Antibody Fv variants against a DUF3368 domain-containing protein

The target is a DUF3368 domain-containing protein from a Thermoprotei archaeon.

Target sequence: MQKLNASFDSTPLIYFAKARKIEILLNLFNPIIDREVYREAVERGISKGFRDALLIRDIVKSGNIRIIDVKIDVSKYLKIYRIGRGEISTIFLVKRGDADLAIIDDSYARNIAKKWG

Starting Fv, numbered sequentially along each chain: VH: EVKLEESGGGLVQPGGSMKLSCAASGFTIIGRYMDWVRQSPEKGLEWVAEILNLGKFQAIHYAESVKGRFTVSRDDSKSSVYLQMNSLRAEDTGIYYCSGRSFRYWGQGTLVTVSA VL: QVVLTQSPGIMSASPGEKVTITCSASSSVFVIYWFQQKPGTSPKLWIYSTSKLASGVPARFRGSGSGTSYSLTISRMEAEDAATYYCQQAILFGATFGGGTKLEIK

Backbone model:
């Protein structure tokens, strides 16, 4: 069965890395992240000394998670919908057609993994 | 085999109500946009509504022409999407399609005729 | 609300001709989808993300554009390409379709 392209916000990505379940995520999906999600999950996490950030970095470097830079000004949507930049970028990757579905929180990600696993 | 199957269309008088159903099989609707799109000879394709559930986040949006009259809903446990149509008008006449996976999957459509 | 205006509304082309269908937006959009529809059938996603061909779409099709101006091009018309083509823009929440272009074979 062909794996789906799924866009991830930083929260569910960090959850799988911390739980040492990233291989389950990679078995279920072809993960895609926006540049802002990478900055939050990897760059910011490394600066704070978080070991899960190093794992995510290495997985991105190996090509198992794709970065797609969403270069749109989302500021007007932040106000209207009261969701974060990473969440909007993650949803927009679905609207643009780069991803088949968006995964924006860790409890939702866990439920999808159980249904798909 | 992926399948979207619309049902519930028919003849209805102006001002009436009707509920359409869309049953999905062969793929999961969980985590995905599901859309209603209608078509008439005069207007061609017209997007009607979208619904997306992502855990705590939900997005439901309507075309301006149907806002306040139509309600989209979903039941993920039944792999189904619904369109409740109220205060129907002649210009709502058309074939109503259910679409999923970013418009990659389409049903065959169900005809709605609003006529006196 | 963004309005998509397609041009022409109807056109004919001989086999082998280059075909260009345009889609103009009333304000800047970031991506355009294209759909093909033949009589009595449901629409089919043809081009997504402005320039990416959907599964099974022949390589003679091309999508391009930016800002307010987008196009679908067929490098060499085939009889099977006769259909109605719709452009669609999807904003973050919501979508709109163009009015369609009916492409006929001569």
């Amino acid at each position: 069965m062909q794996k789906l392209n799924a866009s991830f916000d930083s929260t569910p990505l960090i959850y799988f890395a911390k739980a040492r379940k990233i291989e389950i995520l990679l078995n279920l999906f072809n993960p895609i992240i926006d540049r802002e999600v990478y900055r939050e999950a990897v760059e910011r996490g490394i600066s704070k000394g978080f070991r899960d950030a190093l794992l995510i970095r290495d997985i991105v470097k190996s090509g198992n998670i794709r970065i797609i830079d969403v270069k749109i000004d989302v500021s007007k949507y932040l106000k209207i919908y009261r969701i974060g930049r990473g969440e909007i970028s993650t949803i927009f990757l679905v609207k643009r057609g780069d991803a088949d579905l968006a995964i924006i929180d860790d409890s939702y990600a866990r439920n999808i993994a159980k249904k798909w696993g | 085999e992926v399948k979207l199957e619309e049902s519930g269309g028919g003849l209805v008088q102006p001002g009436g109500s009707m509920k359409l159903s869309c049953a999905a099989s062969g793929f999961t609707i969980i985590g995905r946009y599901m859309d209603w799109v209608r078509q008439s000879p005069e207007k061609g394709l017209e997007w009607v509504a979208e619904i997306l559930n992502l855990g705590k986040f939900q997005a439901i949006h309507y075309a301006e022409s149907v806002k306040g009259r139509f309600t989209v809903s979903r039941d993920d446990s039944k792999s189904s999407v619904y369109l409740q149509m109220n205060s129907l008008r002649a210009e709502d006449t058309g074939i109503y399609y259910c679409s999923g996976r970013s418009f990659r999957y389409w049903g065959q459509g169900t005809l709605v005729t609003v006529s006196a | 609300q963004v309005v998509l205006t397609q041009s022409p509304g109807i056109m004919s082309a001989s086999p082998g001709e280059k075909v260009t269908i345009t889609c103009s937006a009333s304000s800047s959009v970031f991506v355009i989808y294209w759909f093909q529809q033949k009589p009595g059938t449901s629409p089919k996603l043809w081009i997504y993300s402005t320039s990416k061909l959907a599964s099974g779409v022949p390589a003679r099709f091309r999508g391009s554009g930016s800002g307010t101006s987008y196009s679908l091009t067929i490098s060499r018309m085939e009889a099977e390409d006769a259909a109605t083509y719709y452009c669609q823009q999807a904003i973050l929440f919501g979508a709109t379709f163009g009015g369609g272009t009916k492409l006929e074979i001569k």

All structures and binding effects described here were predicted by computation, not measured.

Variant 1. Heavy-chain Thr28 to Pro, with light-chain Ile32 to Phe, scored above the starting design and became the running best. Position 28, in CDR-H1, lay against target Trp116 before and after, while light-chain position 32 made no consistent contact either way. Elsewhere, heavy-chain Arg104 gained a hydrogen bond to the backbone of target Gly97. Proline may have stiffened its loop, but neither mutation was tested alone.

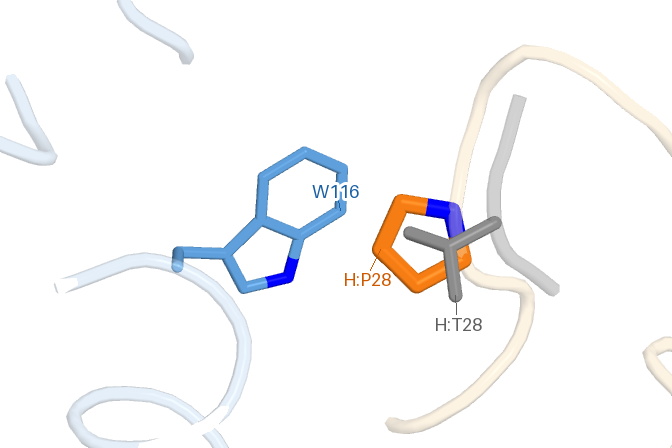
Heavy-chain Thr28 to Pro beside target Trp116, with the old side chain gray, the new one orange and target residues blue. The close-ups each come from a single predicted structure, whose polar contacts are dashed; the text follows the consensus of the predictions, so the two can differ.

Variant 2. Heavy-chain Phe57 to Arg left predicted binding about level with the running best and was not kept. The CDR-H2 ring had rested on target Tyr81, Ile83, Ile91 and Ile104, whereas arginine hydrogen-bonded to the backbone of target Arg82. That bond and a new salt bridge between heavy-chain Arg32 and target Asp100 may have offset the lost hydrophobic contact.

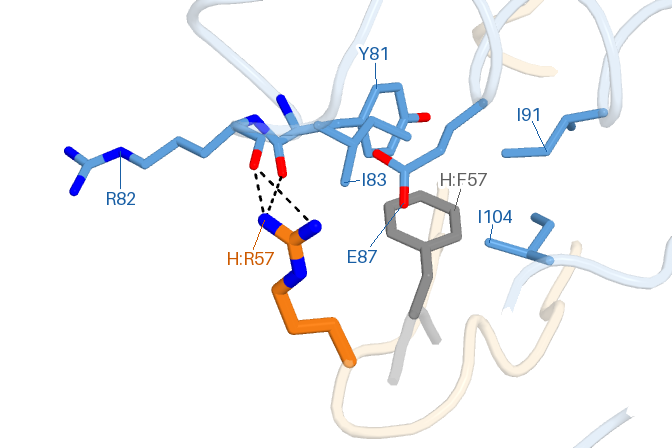
Heavy-chain Phe57 to Arg, with target Tyr81, Arg82, Ile83, Glu87, Ile91 and Ile104.

Variant 3. Combining heavy-chain Arg104 to Lys with light-chain Leu92 to Phe gave weaker predicted binding. Lysine kept the charge in CDR-H3 but lost arginine's hydrogen bond to the target Gly97 backbone. In CDR-L3, phenylalanine retained leucine's contacts with target Tyr77, Ile88, Ile91 and Phe92 and added Tyr81. Either the missing bond or the extra bulk could have been responsible.

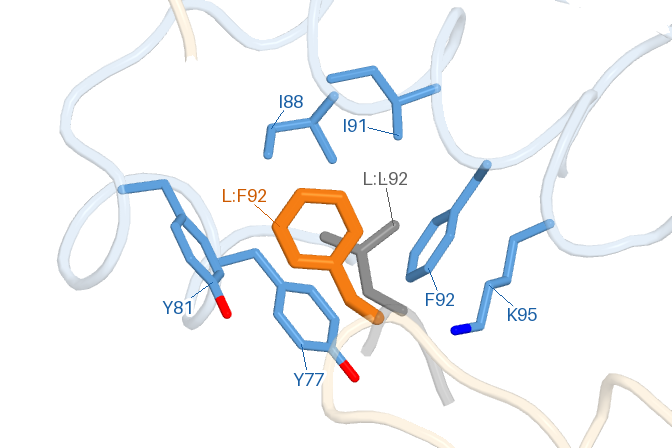
Light-chain Leu92 to Phe, with target Tyr77, Tyr81, Ile88, Ile91, Phe92 and Lys95.

Variant 4. Heavy-chain Tyr33 to Phe was predicted to bind better and was carried forward. Both rings sat against target Ile91, Val94 and Lys95, and light-chain Phe93 gained contact with target Tyr77 and Ile91. The mutation removed only a hydroxyl, which had formed no hydrogen bond with the target. Burying an unpaired polar group is costly, so this largely nonpolar spot probably suited the plain ring.

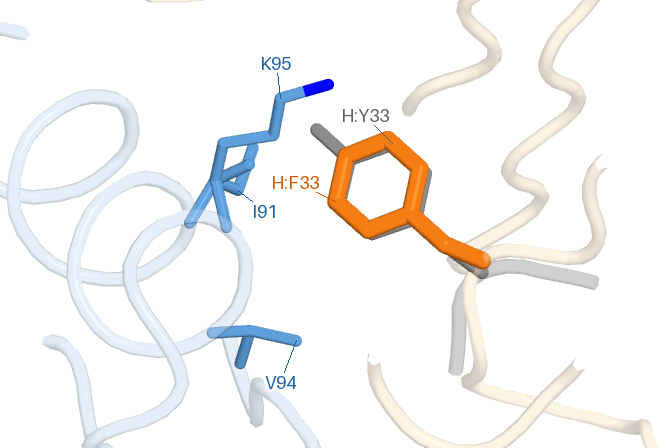
Heavy-chain Tyr33 to Phe, with target Ile91, Val94 and Lys95.

Variant 5. Heavy-chain Leu52 to Phe scored below the running best. Leucine in CDR-H2 had only grazed target Ile91, while phenylalanine pressed against both Ile91 and Ala102. However, heavy-chain Leu54 and light-chain Phe93 each lost their own contact with target Ile91. The larger ring seems to have displaced its neighbors from a surface they already covered.

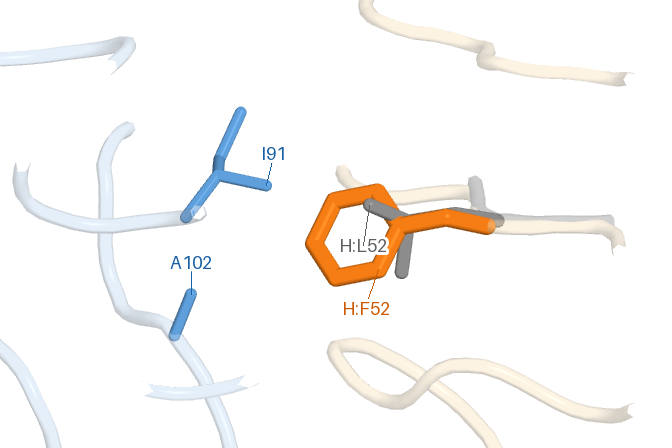
Heavy-chain Leu52 to Phe, with target Ile91 and Ala102.

Variant 6. With heavy-chain Pro28 to Asn and heavy-chain Phe57 to Leu, predicted binding was essentially unchanged, and the running best stayed. Asparagine still touched target Trp116 but gave up Lys115, which heavy-chain Ile30 picked up. Leucine kept only Ile104 from the ring's patch of target Tyr81, Ile83, Ile91 and Ile104. The contacts did not explain why this loss cost so little.

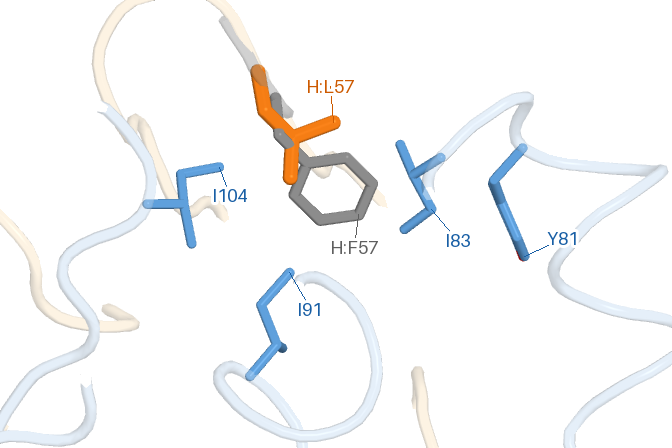
Heavy-chain Phe57 to Leu, with target Tyr81, Ile83, Ile91 and Ile104.

Variant 7. Light-chain Phe93 to Gln was expected to be a weaker binder. The CDR-L3 phenylalanine had nestled among target Tyr77, Tyr81 and Ile91, but glutamine reached only Ile80. Next door, light-chain Gly94 lost its backbone hydrogen bond to target Lys95, although light-chain Ile91 formed one. A flexible polar amide was probably a poor substitute for a ring among these aromatic and aliphatic side chains.

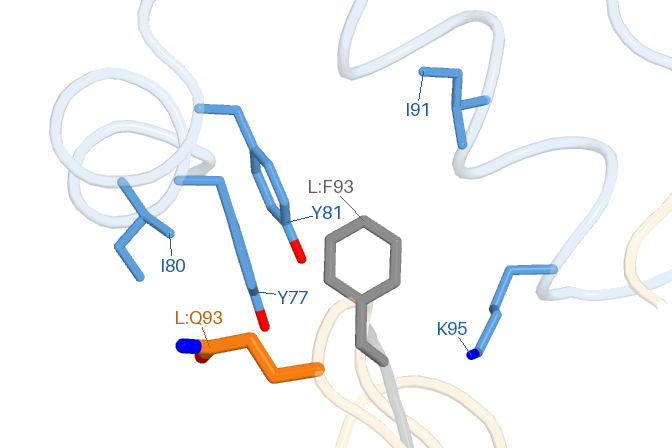
Light-chain Phe93 to Gln, with target Tyr77, Ile80, Tyr81, Ile91 and Lys95.

Variant 8. Heavy-chain Pro28 to Asp, paired with light-chain Val31 to Leu, was predicted to bind worse. Aspartate formed a salt bridge with target Lys115 but left Trp116. In CDR-L1, leucine touched the same target residues as valine: Phe92, Lys95 and Arg96. The backbone hydrogen bond from light-chain Gly94 to target Lys95 also disappeared. The new ion pair apparently did not cover these losses, though the two mutations could not be separated.

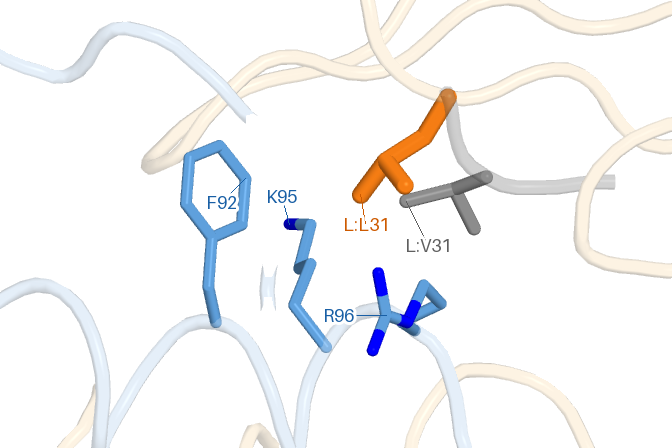
Light-chain Val31 to Leu, with target Phe92, Lys95 and Arg96.

Variant 9. Heavy-chain Asn53 to Asp and light-chain Phe30 to Glu together strengthened predicted binding, and both entered the running best. Position 53, in CDR-H2, kept its backbone hydrogen bond to target Tyr108. The CDR-L1 glutamate preserved phenylalanine's contacts with target Ile72 and Phe92, while adding a salt bridge to Lys76 and a hydrogen bond to Tyr77. The light-chain Leu92 backbone also bonded to that tyrosine. This polar network was a plausible source of the gain, but the aspartate may have contributed.

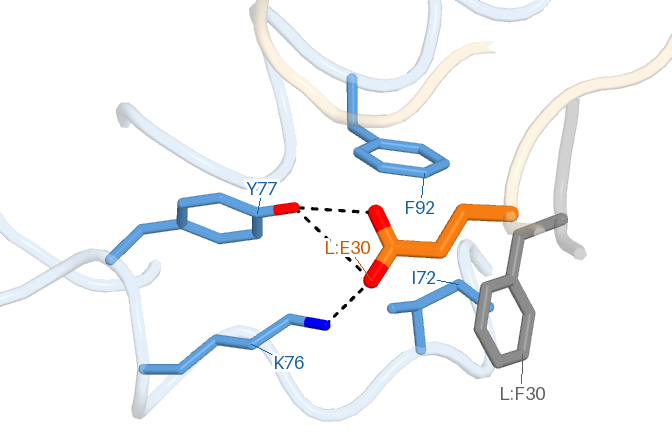
Light-chain Phe30 to Glu, with target Ile72, Lys76, Tyr77 and Phe92.

Variant 10. Heavy-chain Phe57 to Arg, tried on this newer background, scored below the running best. Arginine traded the ring's contacts with target Tyr81, Ile83 and Ile91 for a salt bridge to Glu87. Hydrogen bonds from heavy-chain His61 to target Tyr81 and from light-chain Gly94 to target Lys95 were lost too. Since the same mutation was neutral in variant 2, its cost seemed to depend on the surrounding interface.

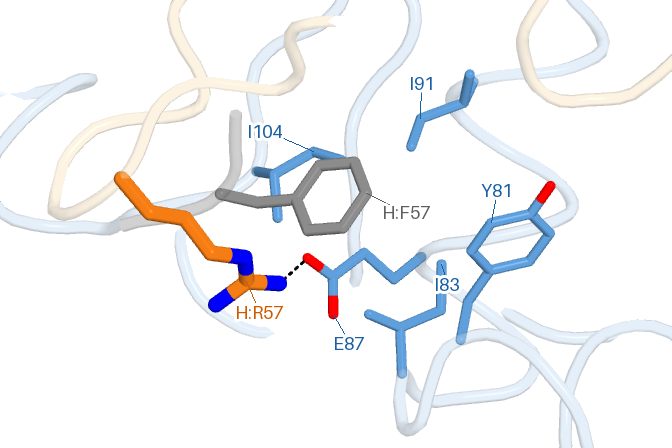
Heavy-chain Phe57 to Arg, with target Tyr81, Ile83, Glu87, Ile91 and Ile104.

Variant 11. Predicted binding was far weaker after heavy-chain Leu54 to Arg and light-chain Glu30 to Tyr. The CDR-H2 leucine had fitted against target Ile91, Ala102 and Ile104. Arginine left Ile91, lying along Ile104 and Tyr108 and hydrogen-bonding to the Ala102 backbone. The new light-chain tyrosine touched only target Ile72, losing the bonds to Lys76 and Tyr77. Both mutations could have mattered, since one put charge on a hydrophobic patch and the other removed a paired charge.

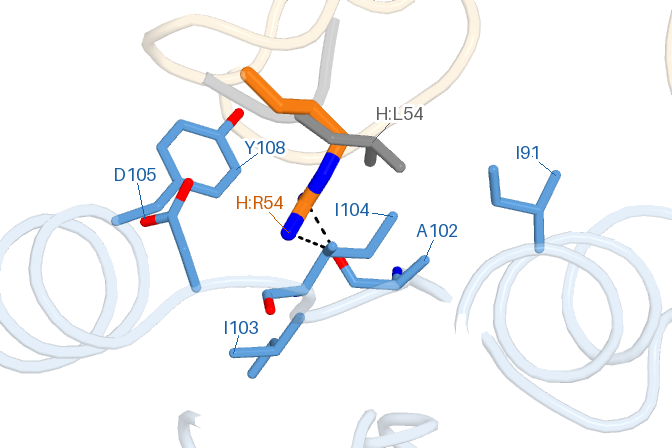
Heavy-chain Leu54 to Arg, with target Ile91, Ala102, Ile103, Ile104, Asp105 and Tyr108.

Variant 12. Heavy-chain Asp53 to Leu plus light-chain Phe93 to Leu was expected to be a much weaker binder. Position 53 lost its backbone hydrogen bond to target Tyr108 and merely brushed that residue. Leucine at 93 touched target Tyr77 and Ile80 as well as phenylalanine's partner, Tyr81. Yet the backbone bonds from light-chain Leu92 to target Tyr77 and from light-chain Gly94 to target Lys95 vanished. Because backbone bonds depend on loop shape, both loops may have shifted.

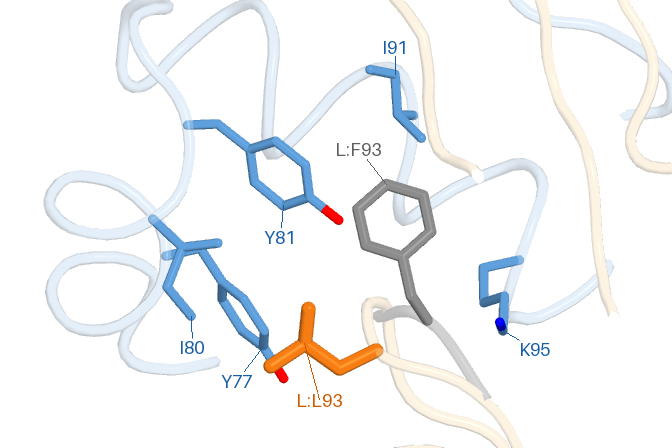
Light-chain Phe93 to Leu, with target Tyr77, Ile80, Tyr81, Ile91 and Lys95.

Variant 13. The pairing of heavy-chain Phe57 to Val with light-chain Tyr48 to His scored far below the running best. Valine reached target Ile83 and Ile104 but not Tyr81 or Ile91. Framework Tyr48 had covered target Gly97, whereas histidine made no lasting contact, and nearby light-chain Lys52 lost its salt bridge to target Asp98. Position 57 had tolerated leucine earlier, which cast suspicion on the light-chain mutation without isolating it.

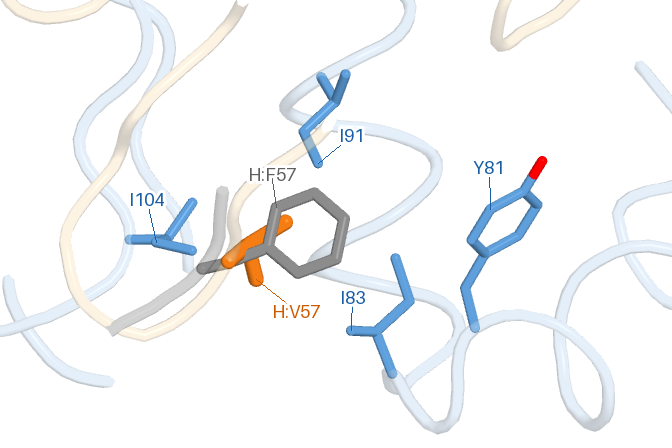
Heavy-chain Phe57 to Val, with target Tyr81, Ile83, Ile91 and Ile104.

Variant 14. Heavy-chain Arg101 to His was predicted to bind about as well as the running best and was not adopted. The CDR-H3 arginine had formed a salt bridge with target Asp100. Histidine stayed against that aspartate and hydrogen-bonded to its side chain and backbone, suggesting that polar contact could stand in for the ion pair.

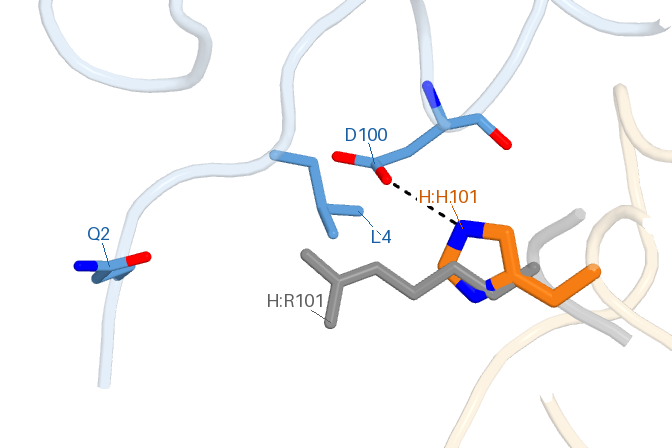
Heavy-chain Arg101 to His, with target Gln2, Leu4 and Asp100.

Variant 15. Heavy-chain Ser102 to Pro gave stronger predicted binding and became the running best. Serine in CDR-H3 had hydrogen-bonded to the backbone of target Val94, while proline lay against Gly97. The gain came even though heavy-chain His61 left target Tyr81 and heavy-chain Arg101 approached the like-charged target Lys95. The contacts alone did not account for it, but proline may have held the loop in a favorable shape.

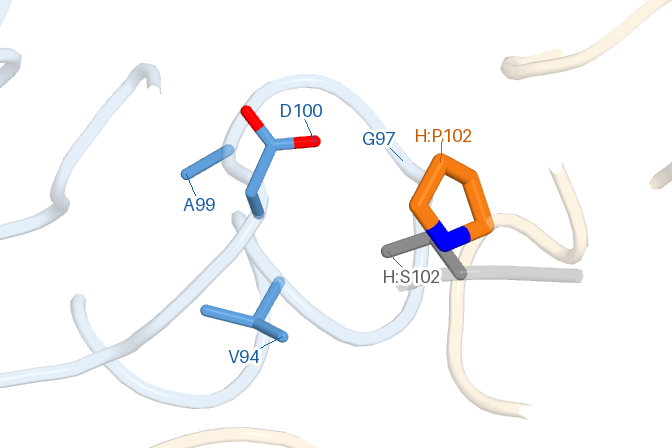
Heavy-chain Ser102 to Pro, with target Val94, Gly97, Ala99 and Asp100.

Variant 16. Light-chain Leu92 to Trp was predicted to bind worse. Tryptophan added target Tyr81 and Ile88 to leucine's contacts with Tyr77, Ile91 and Phe92. However, its backbone bonded to target Tyr81 in place of Tyr77 and Lys95, and light-chain Glu30 lost touch with target Phe92. The bulky ring probably pushed CDR-L3 out of position, which would also fit variant 3.

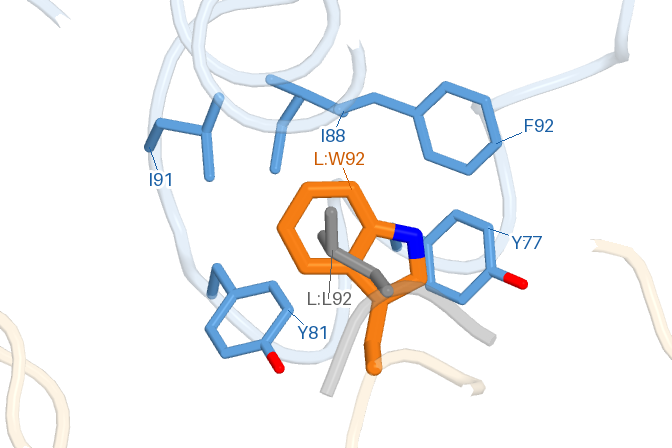
Light-chain Leu92 to Trp, with target Tyr77, Tyr81, Ile88, Ile91 and Phe92.

The best design overall was variant 15, which scored far above the start and had a confidently predicted interface. It carried heavy-chain Thr28 to Pro, Tyr33 to Phe, Asn53 to Asp and Ser102 to Pro, along with light-chain Phe30 to Glu and Ile32 to Phe.

Final sequence: VH: EVKLEESGGGLVQPGGSMKLSCAASGFPIIGRFMDWVRQSPEKGLEWVAEILDLGKFQAIHYAESVKGRFTVSRDDSKSSVYLQMNSLRAEDTGIYYCSGRPFRYWGQGTLVTVSA VL: QVVLTQSPGIMSASPGEKVTITCSASSSVEVFYWFQQKPGTSPKLWIYSTSKLASGVPARFRGSGSGTSYSLTISRMEAEDAATYYCQQAILFGATFGGGTKLEIK

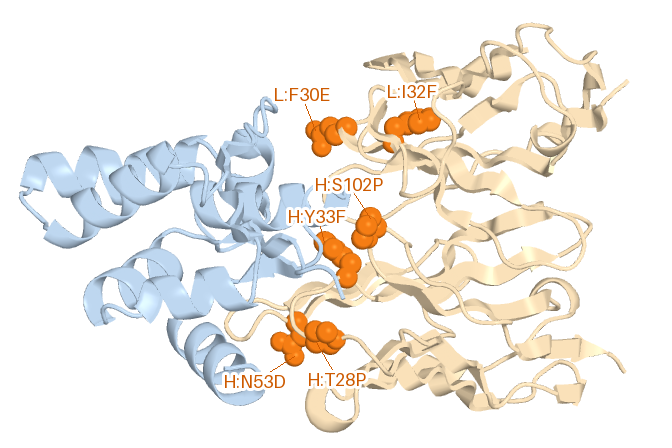
The whole final complex, with the target pale blue, the binder pale orange and side chains that differ from the start as orange spheres.

The predictions favor well-fitted nonpolar side chains around target Ile91: phenylalanine at heavy-chain 33 and light-chain 93, and leucine at heavy-chain 52 and 54 and light-chain 92. Heavy-chain 57 was more forgiving, though nothing improved on phenylalanine. Proline suited heavy-chain 102, and proline at heavy-chain 28 belonged to a favored pair of mutations.

Around this core, the favored design matched the target's charges: light-chain Glu30 with target Lys76, heavy-chain Glu50 with target Lys95, light-chain Lys52 with target Asp98, and heavy-chain Arg104 with target Asp100. It also kept light-chain Tyr48 over target Gly97, along with backbone hydrogen bonds from heavy-chain Asp53 to target Tyr108 and from CDR-L3 to target Tyr77 and Lys95. Several of these contacts were changed only in combination, or never directly.

The predictions argue against larger rings at heavy-chain 52 or light-chain 92, against polar or charged replacements in the hydrophobic core, and against gaining a contact at the expense of its neighbors.